# Tuning a nanobody against a Spo0A homolog

The target is a Stage 0 sporulation protein A homolog from Thermoanaerobacteraceae, possibly a single domain: MSYILVIDDEPLICWLVEEALRESGYRVKTAPDWQKGLSLAREEAPALVLVDLKLPGKSGVAVLDELARLAPGVPGVLITGEPGEVSVPQAAFVLRKPFDLSDLRRLVQEMVPLSGKP

The starting binder is a nanobody, numbered sequentially along its chain: QVQLVETGGGLVQAGGSLRLSCVASGGIPSSYVVGWFRQAPGKERDFVAGIRISTGSTYYQDSVKGRFTISRDNAKNTVYLQMNSLKPEDTAVYYCKALPFESIFSDSADDVWGRGTLVTVSS

The target site combines helical residues, including Leu12, Trp15, Leu16, Glu19, Glu23 and Leu101, with a loop from Lys97 to Asp100. The binder's CDR2 meets Trp15 and the glutamates, while CDR3 covers the leucines and the loop.

Every structure and binding outcome here is a computer prediction, not a measurement. Each mutant is built from and compared with the incumbent, the best design so far.

## 1. Positions 57 and 101

Does swapping serine 57 to methionine and phenylalanine 101 to valine improve predicted binding? No, it makes it far worse, and no reliable pose emerges. Methionine lacks the hydroxyl suited to hydrogen bonding with target Trp15 and Glu19. Valine is probably too short to span target Leu16, Glu19, Ala20 and Leu101 as the ring does.

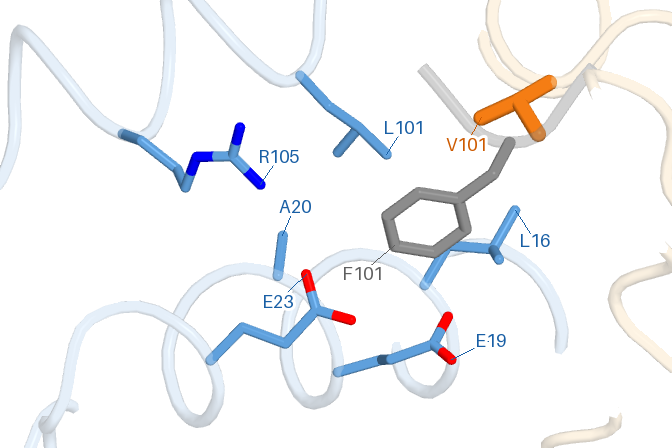
Phenylalanine 101 to valine near target Leu16, Ala20 and Leu101, with the old side chain gray, the new orange and the target blue. Here and below, any dashes link polar atoms that lie close in one sampled model; the discussion ignores those that don't recur across predictions.

## 2. Positions 101 and 104

What happens when CDR3 carries phenylalanine 101 to leucine and isoleucine 104 to methionine? Predicted binding deteriorates sharply. Methionine keeps isoleucine's contact with target Leu16, but the new leucine packs only against target Leu101, suggesting that greasiness cannot replace the ring's reach.

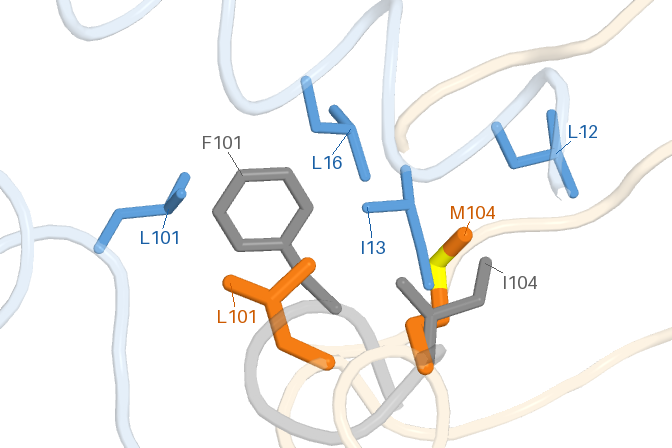
Phenylalanine 101 to leucine and isoleucine 104 to methionine, with target Leu16 and Leu101.

## 3. Positions 52 and 105

Is the mutant with arginine 52 to phenylalanine and phenylalanine 105 to asparagine expected to bind worse? Yes, far worse, with no trustworthy pose. The first swap removes the charge that pairs with target Glu19 and Glu23. The second puts a polar amide where a ring lay against target Leu12, Ile13, Leu16, Phe99 and Leu101. Either could be responsible.

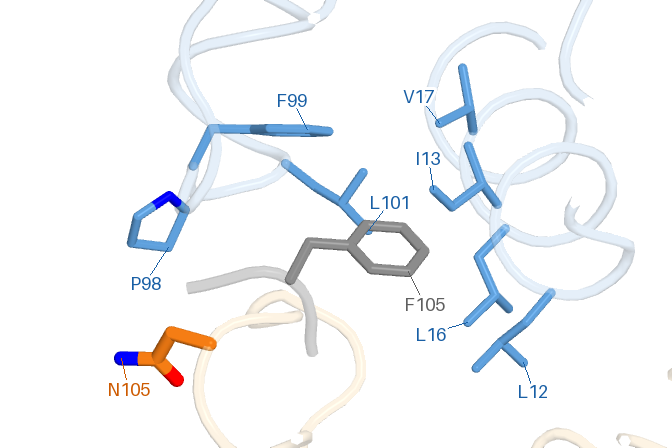
Phenylalanine 105 to asparagine, with target Ile13, Phe99 and Leu101.

## 4. Positions 50 and 102

Would glycine 50 to serine with glutamate 102 to threonine make a stronger or weaker candidate? Weaker, the model suggests. Serine packs against target Trp15, which glycine only grazes. Threonine keeps the backbone hydrogen bond to target Leu101 but loses glutamate's bond to Ser102 and salt bridge to Arg105.

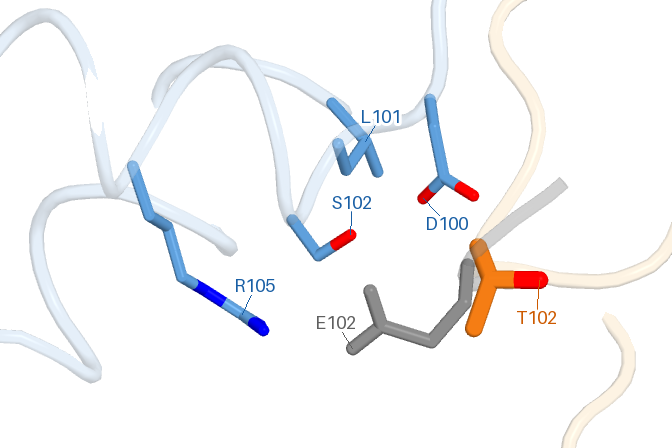
Glutamate 102 to threonine, with target Ser102 and Arg105.

## 5. Positions 50 and 106

Does swapping glycine 50 to leucine and serine 106 to methionine improve predicted binding? No, it is roughly neutral. Leucine rests on target Trp15, while methionine trades serine's hydrogen bonds to target Phe99 and Asp100 for packing along Pro98 to Asp100. Gains and losses may cancel, and the incumbent stays.

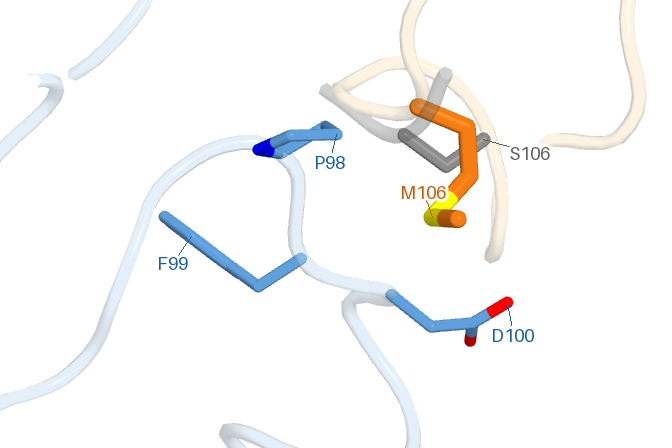
Serine 106 to methionine, with target Pro98, Phe99 and Asp100.

## 6. Positions 102 and 106

What follows from glutamate 102 to proline and serine 106 to asparagine? Modelled binding deteriorates. Proline lies against target Leu101 but has no backbone NH to donate and no charge for target Arg105. Asparagine keeps none of serine's hold on the target loop.

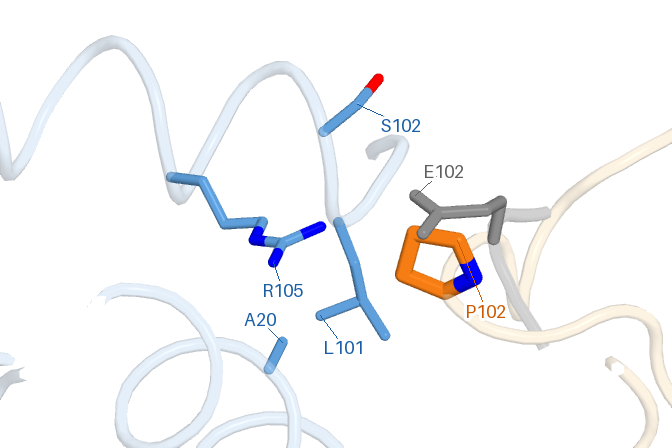
Glutamate 102 to proline, with target Leu101 and Arg105.

## 7. Positions 50 and 102

Is the mutant with glycine 50 to glutamate and glutamate 102 to aspartate predicted to bind worse? Yes, much worse, and its placement is uncertain. Glutamate may bury a charge beside target Trp15, and the shorter aspartate may fall short of target Arg105.

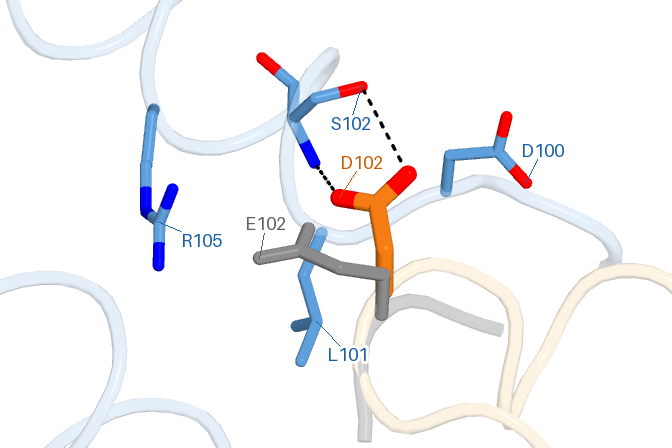
Glutamate 102 to aspartate, with target Ser102 and Arg105.

## 8. Positions 28 and 59

Would isoleucine 28 to leucine with tyrosine 59 to lysine be a stronger or weaker candidate? Stronger, by prediction, and it becomes the incumbent. Position 28, in CDR1, has no lasting target contact either way. Lysine, in CDR2, keeps tyrosine's packing on target Trp15 but gives up Pro11. The contacts do not explain the gain.

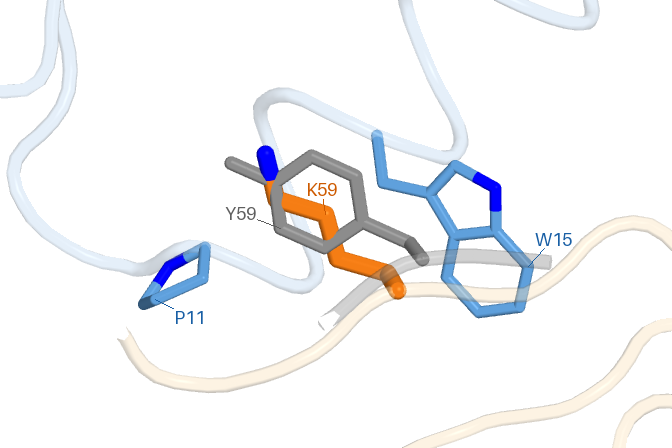
Tyrosine 59 to lysine, with target Pro11 and Trp15.

## 9. Positions 33, 52 and 59

Does swapping valine 33 to isoleucine, arginine 52 to histidine and lysine 59 to tryptophan improve predicted binding? No, it falls steeply, leaving no dependable pose. All three positions border target Trp15, so added bulk may crowd it. Histidine, short and mostly neutral, is also unlikely to bridge target Glu19 and Glu23.

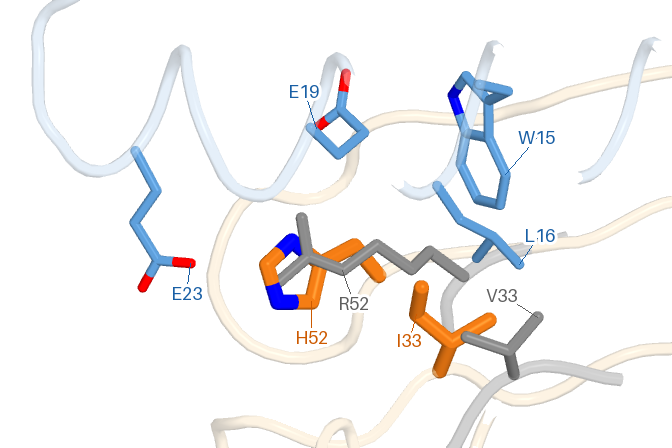
Arginine 52 to histidine and valine 33 to isoleucine, with target Trp15, Glu19 and Glu23.

## 10. Positions 59 and 101

What happens with lysine 59 to leucine and phenylalanine 101 to lysine? Expected binding deteriorates badly, and the pose shifts. Leucine still packs on target Trp15, but the new lysine only brushes target Leu101. A charge probably suits the ring's largely nonpolar patch poorly.

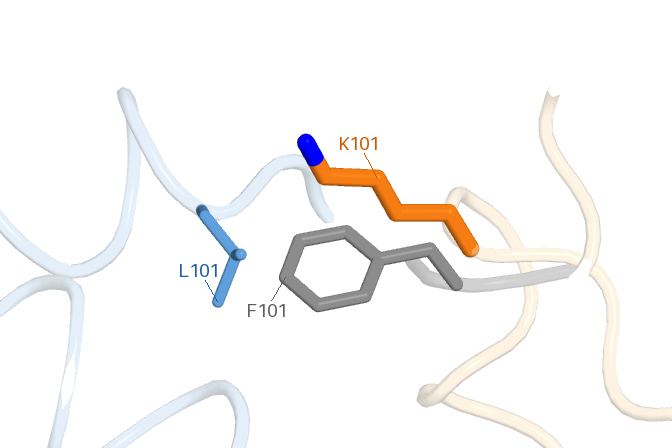
Phenylalanine 101 to lysine, with target Leu101.

## 11. Positions 55 and 57

Is the CDR2 mutant with threonine 55 to leucine and serine 57 to alanine expected to bind worse? Yes, far worse. Position 55 stays peripheral, skimming target Glu23 instead of Glu19. Alanine loses serine's hydrogen bonds to target Trp15 and Glu19, the likelier cause.

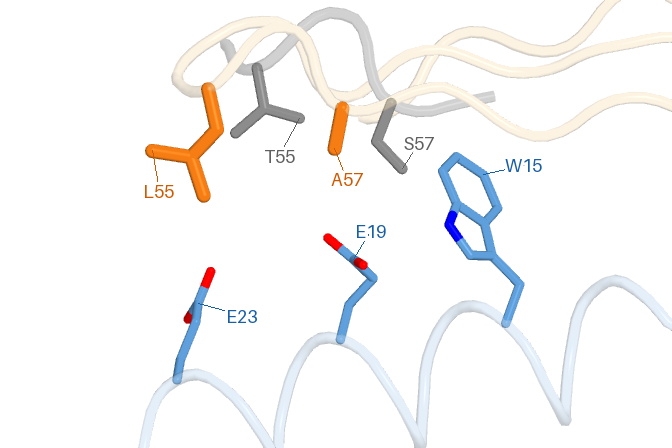
Serine 57 to alanine and threonine 55 to leucine, with target Trp15, Glu19 and Glu23.

## 12. Positions 51, 102 and 105

Would isoleucine 51 to valine, glutamate 102 to lysine and phenylalanine 105 to leucine make a stronger or weaker candidate? Much weaker, the model suggests. Position 51 still just grazes target Trp15. Lysine cannot pair with target Arg105, and leucine makes no stable contact with the hydrophobic patch the ring covered.

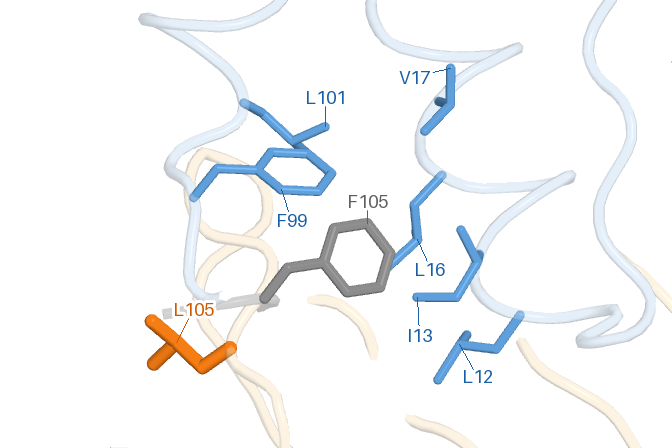
Phenylalanine 105 to leucine, with target Ile13, Phe99 and Leu101.

## 13. Positions 50, 106 and 107

Does swapping glycine 50 to histidine, serine 106 to glycine and aspartate 107 to asparagine improve predicted binding? No, it makes it far worse. Histidine packs against target Leu12 and Trp15, while binder Phe47 loses Leu12. Asparagine loosens aspartate's contact with target Pro98, and glycine may make CDR3 floppier.

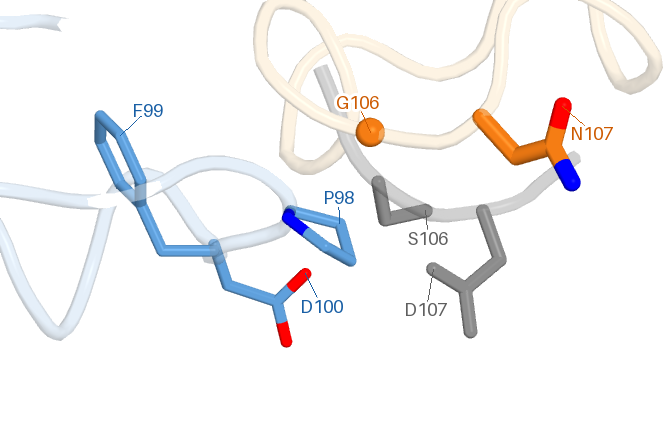
Serine 106 to glycine and aspartate 107 to asparagine, with target Pro98 and Phe99.

## 14. Positions 101 and 102

What follows from phenylalanine 101 to leucine and glutamate 102 to arginine? Modelled binding deteriorates, and the binder repositions. Leucine retains only target Leu16. Arginine, perhaps repelled by target Arg105, loses glutamate's bonds and merely skims the target loop.

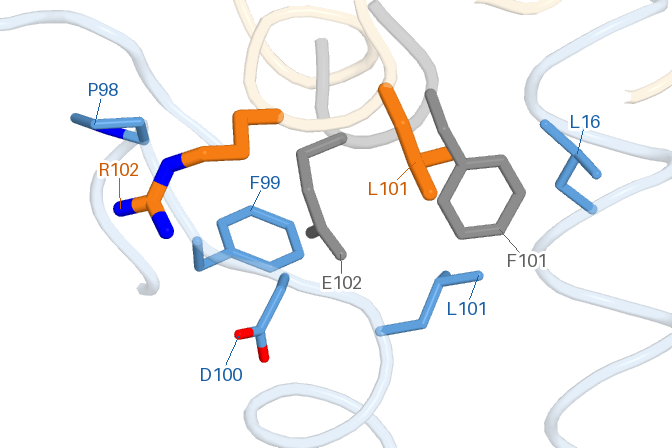
Phenylalanine 101 to leucine and glutamate 102 to arginine, with target Leu16, Asp100 and Leu101.

## 15. Positions 103 and 104

Is the mutant with serine 103 to threonine and isoleucine 104 to leucine predicted to bind worse? Yes, worse. Threonine, like serine, hardly reaches target Asp100. Leucine adds target Ile13, Phe99 and Leu101 to its Leu16 contact, while binder Phe105 loses Leu16. These contacts do not readily explain the decline.

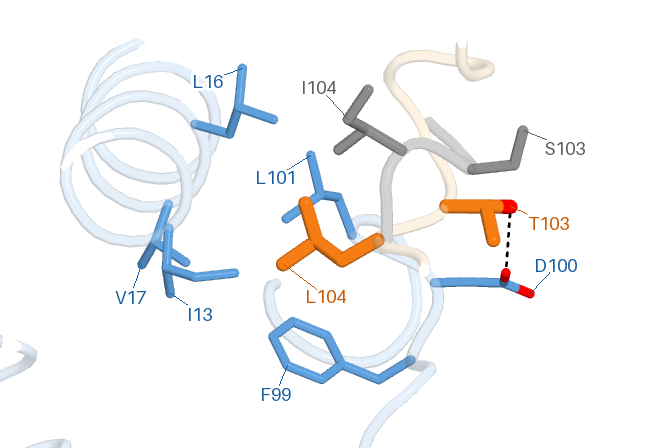
Isoleucine 104 to leucine and serine 103 to threonine, with target Ile13, Leu16, Phe99 and Asp100.

## 16. Positions 103 and 107

Would serine 103 to asparagine with aspartate 107 to alanine be a stronger or weaker candidate? Stronger, by prediction, and it takes over as incumbent. The longer asparagine hydrogen bonds to target Asp100. Alanine gives up target Pro98 but removes a negative charge facing a largely acidic target. Binder Ile104 also gains target Ile13 and Leu101. Either swap could be helping.

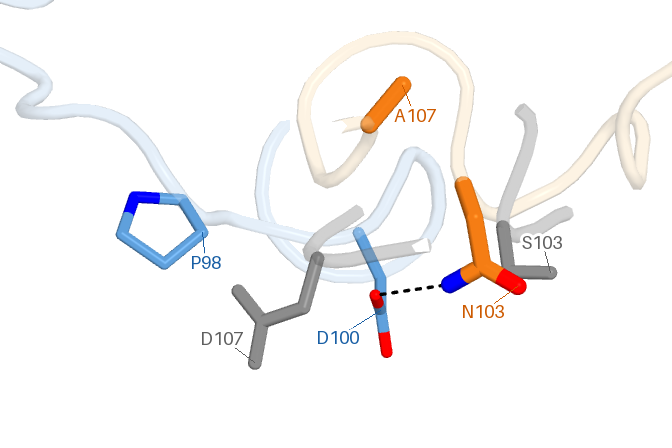
Serine 103 to asparagine and aspartate 107 to alanine, with target Pro98 and Asp100.

## 17. Positions 52 and 59

Does swapping arginine 52 to lysine and lysine 59 to tyrosine improve predicted binding? No, it drops sharply. Tyrosine regains target Pro11. Lysine 52 keeps the salt bridge to target Glu23 but loses the one to Glu19, along with packing on Trp15 and Leu16. Arginine's broad, forked tip probably matters beyond its charge.

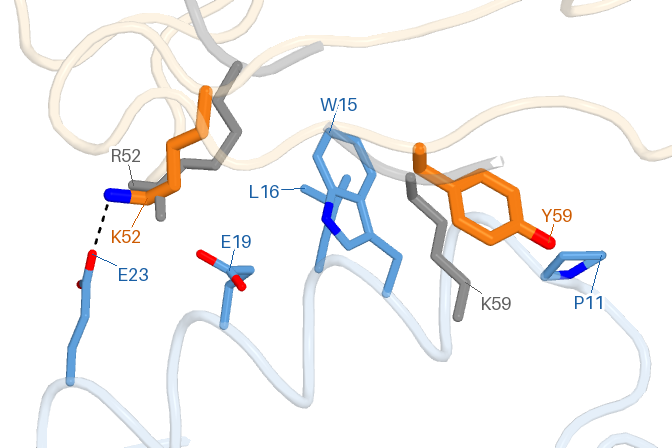
Arginine 52 to lysine and lysine 59 to tyrosine, with target Trp15, Glu19 and Glu23.

## 18. Positions 51, 99 and 110

What happens with isoleucine 51 to phenylalanine, leucine 99 to isoleucine and aspartate 110 to tyrosine? Predicted binding improves, and this mutant becomes the incumbent. Position 51 still only brushes target Trp15. In CDR3, isoleucine now grazes target Leu12 and tyrosine packs against it, where neither predecessor held a contact. Covering that leucine plausibly helps, though no swap is tested alone.

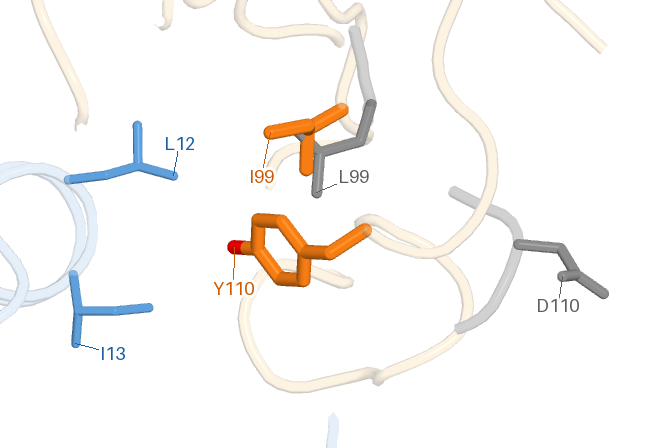
Aspartate 110 to tyrosine and leucine 99 to isoleucine, with target Leu12 and Ile13.

## What this target wants

The best design carries the swaps from mutants 8, 16 and 18, and is predicted to bind far better than the start, with a confidently modelled interface: QVQLVETGGGLVQAGGSLRLSCVASGGLPSSYVVGWFRQAPGKERDFVAGFRISTGSTKYQDSVKGRFTISRDNAKNTVYLQMNSLKPEDTAVYYCKAIPFENIFSASAYDVWGRGTLVTVSS

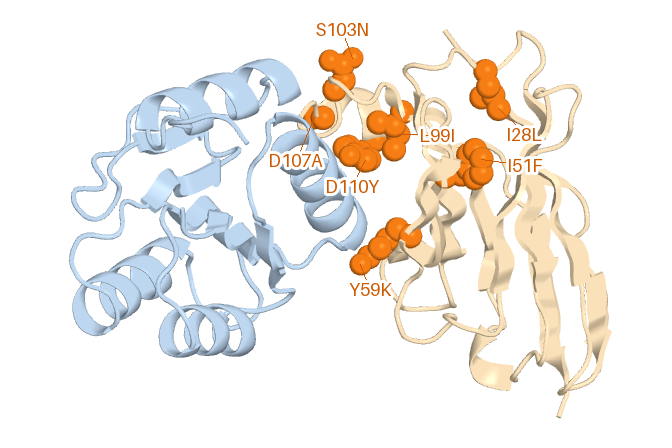
The final complex, with the target pale blue, the binder pale orange and the changed side chains as orange spheres.

Every mutant combines swaps, so lessons about single positions are inferences. The predictions favor a hydrophobic CDR3 core: binder Phe101 on target Leu16, Ala20 and Leu101, with binder Ile104 and Phe105 around target Ile13 and Leu101. Binder Tyr110 extends this cover to target Leu12.

Around target Trp15, they favor the binder's Val33, Phe47 and Lys59 for packing, with Arg52 bridging target Glu19 and Glu23 and the Ser57 hydroxyl bonding to Glu19. Across the site, binder Asn103 supplies a partner for target Asp100, and binder Glu102 bonds to target Leu101 and Ser102. Every mutant replacing that glutamate fares worse, although its salt bridge to Arg105 is absent from the final model.

The predictions argue against shrinking either CDR3 phenylalanine or making it polar, replacing Arg52 even with lysine, and removing the hydroxyl at 57. Extra contacts alone do not guarantee better predicted binding.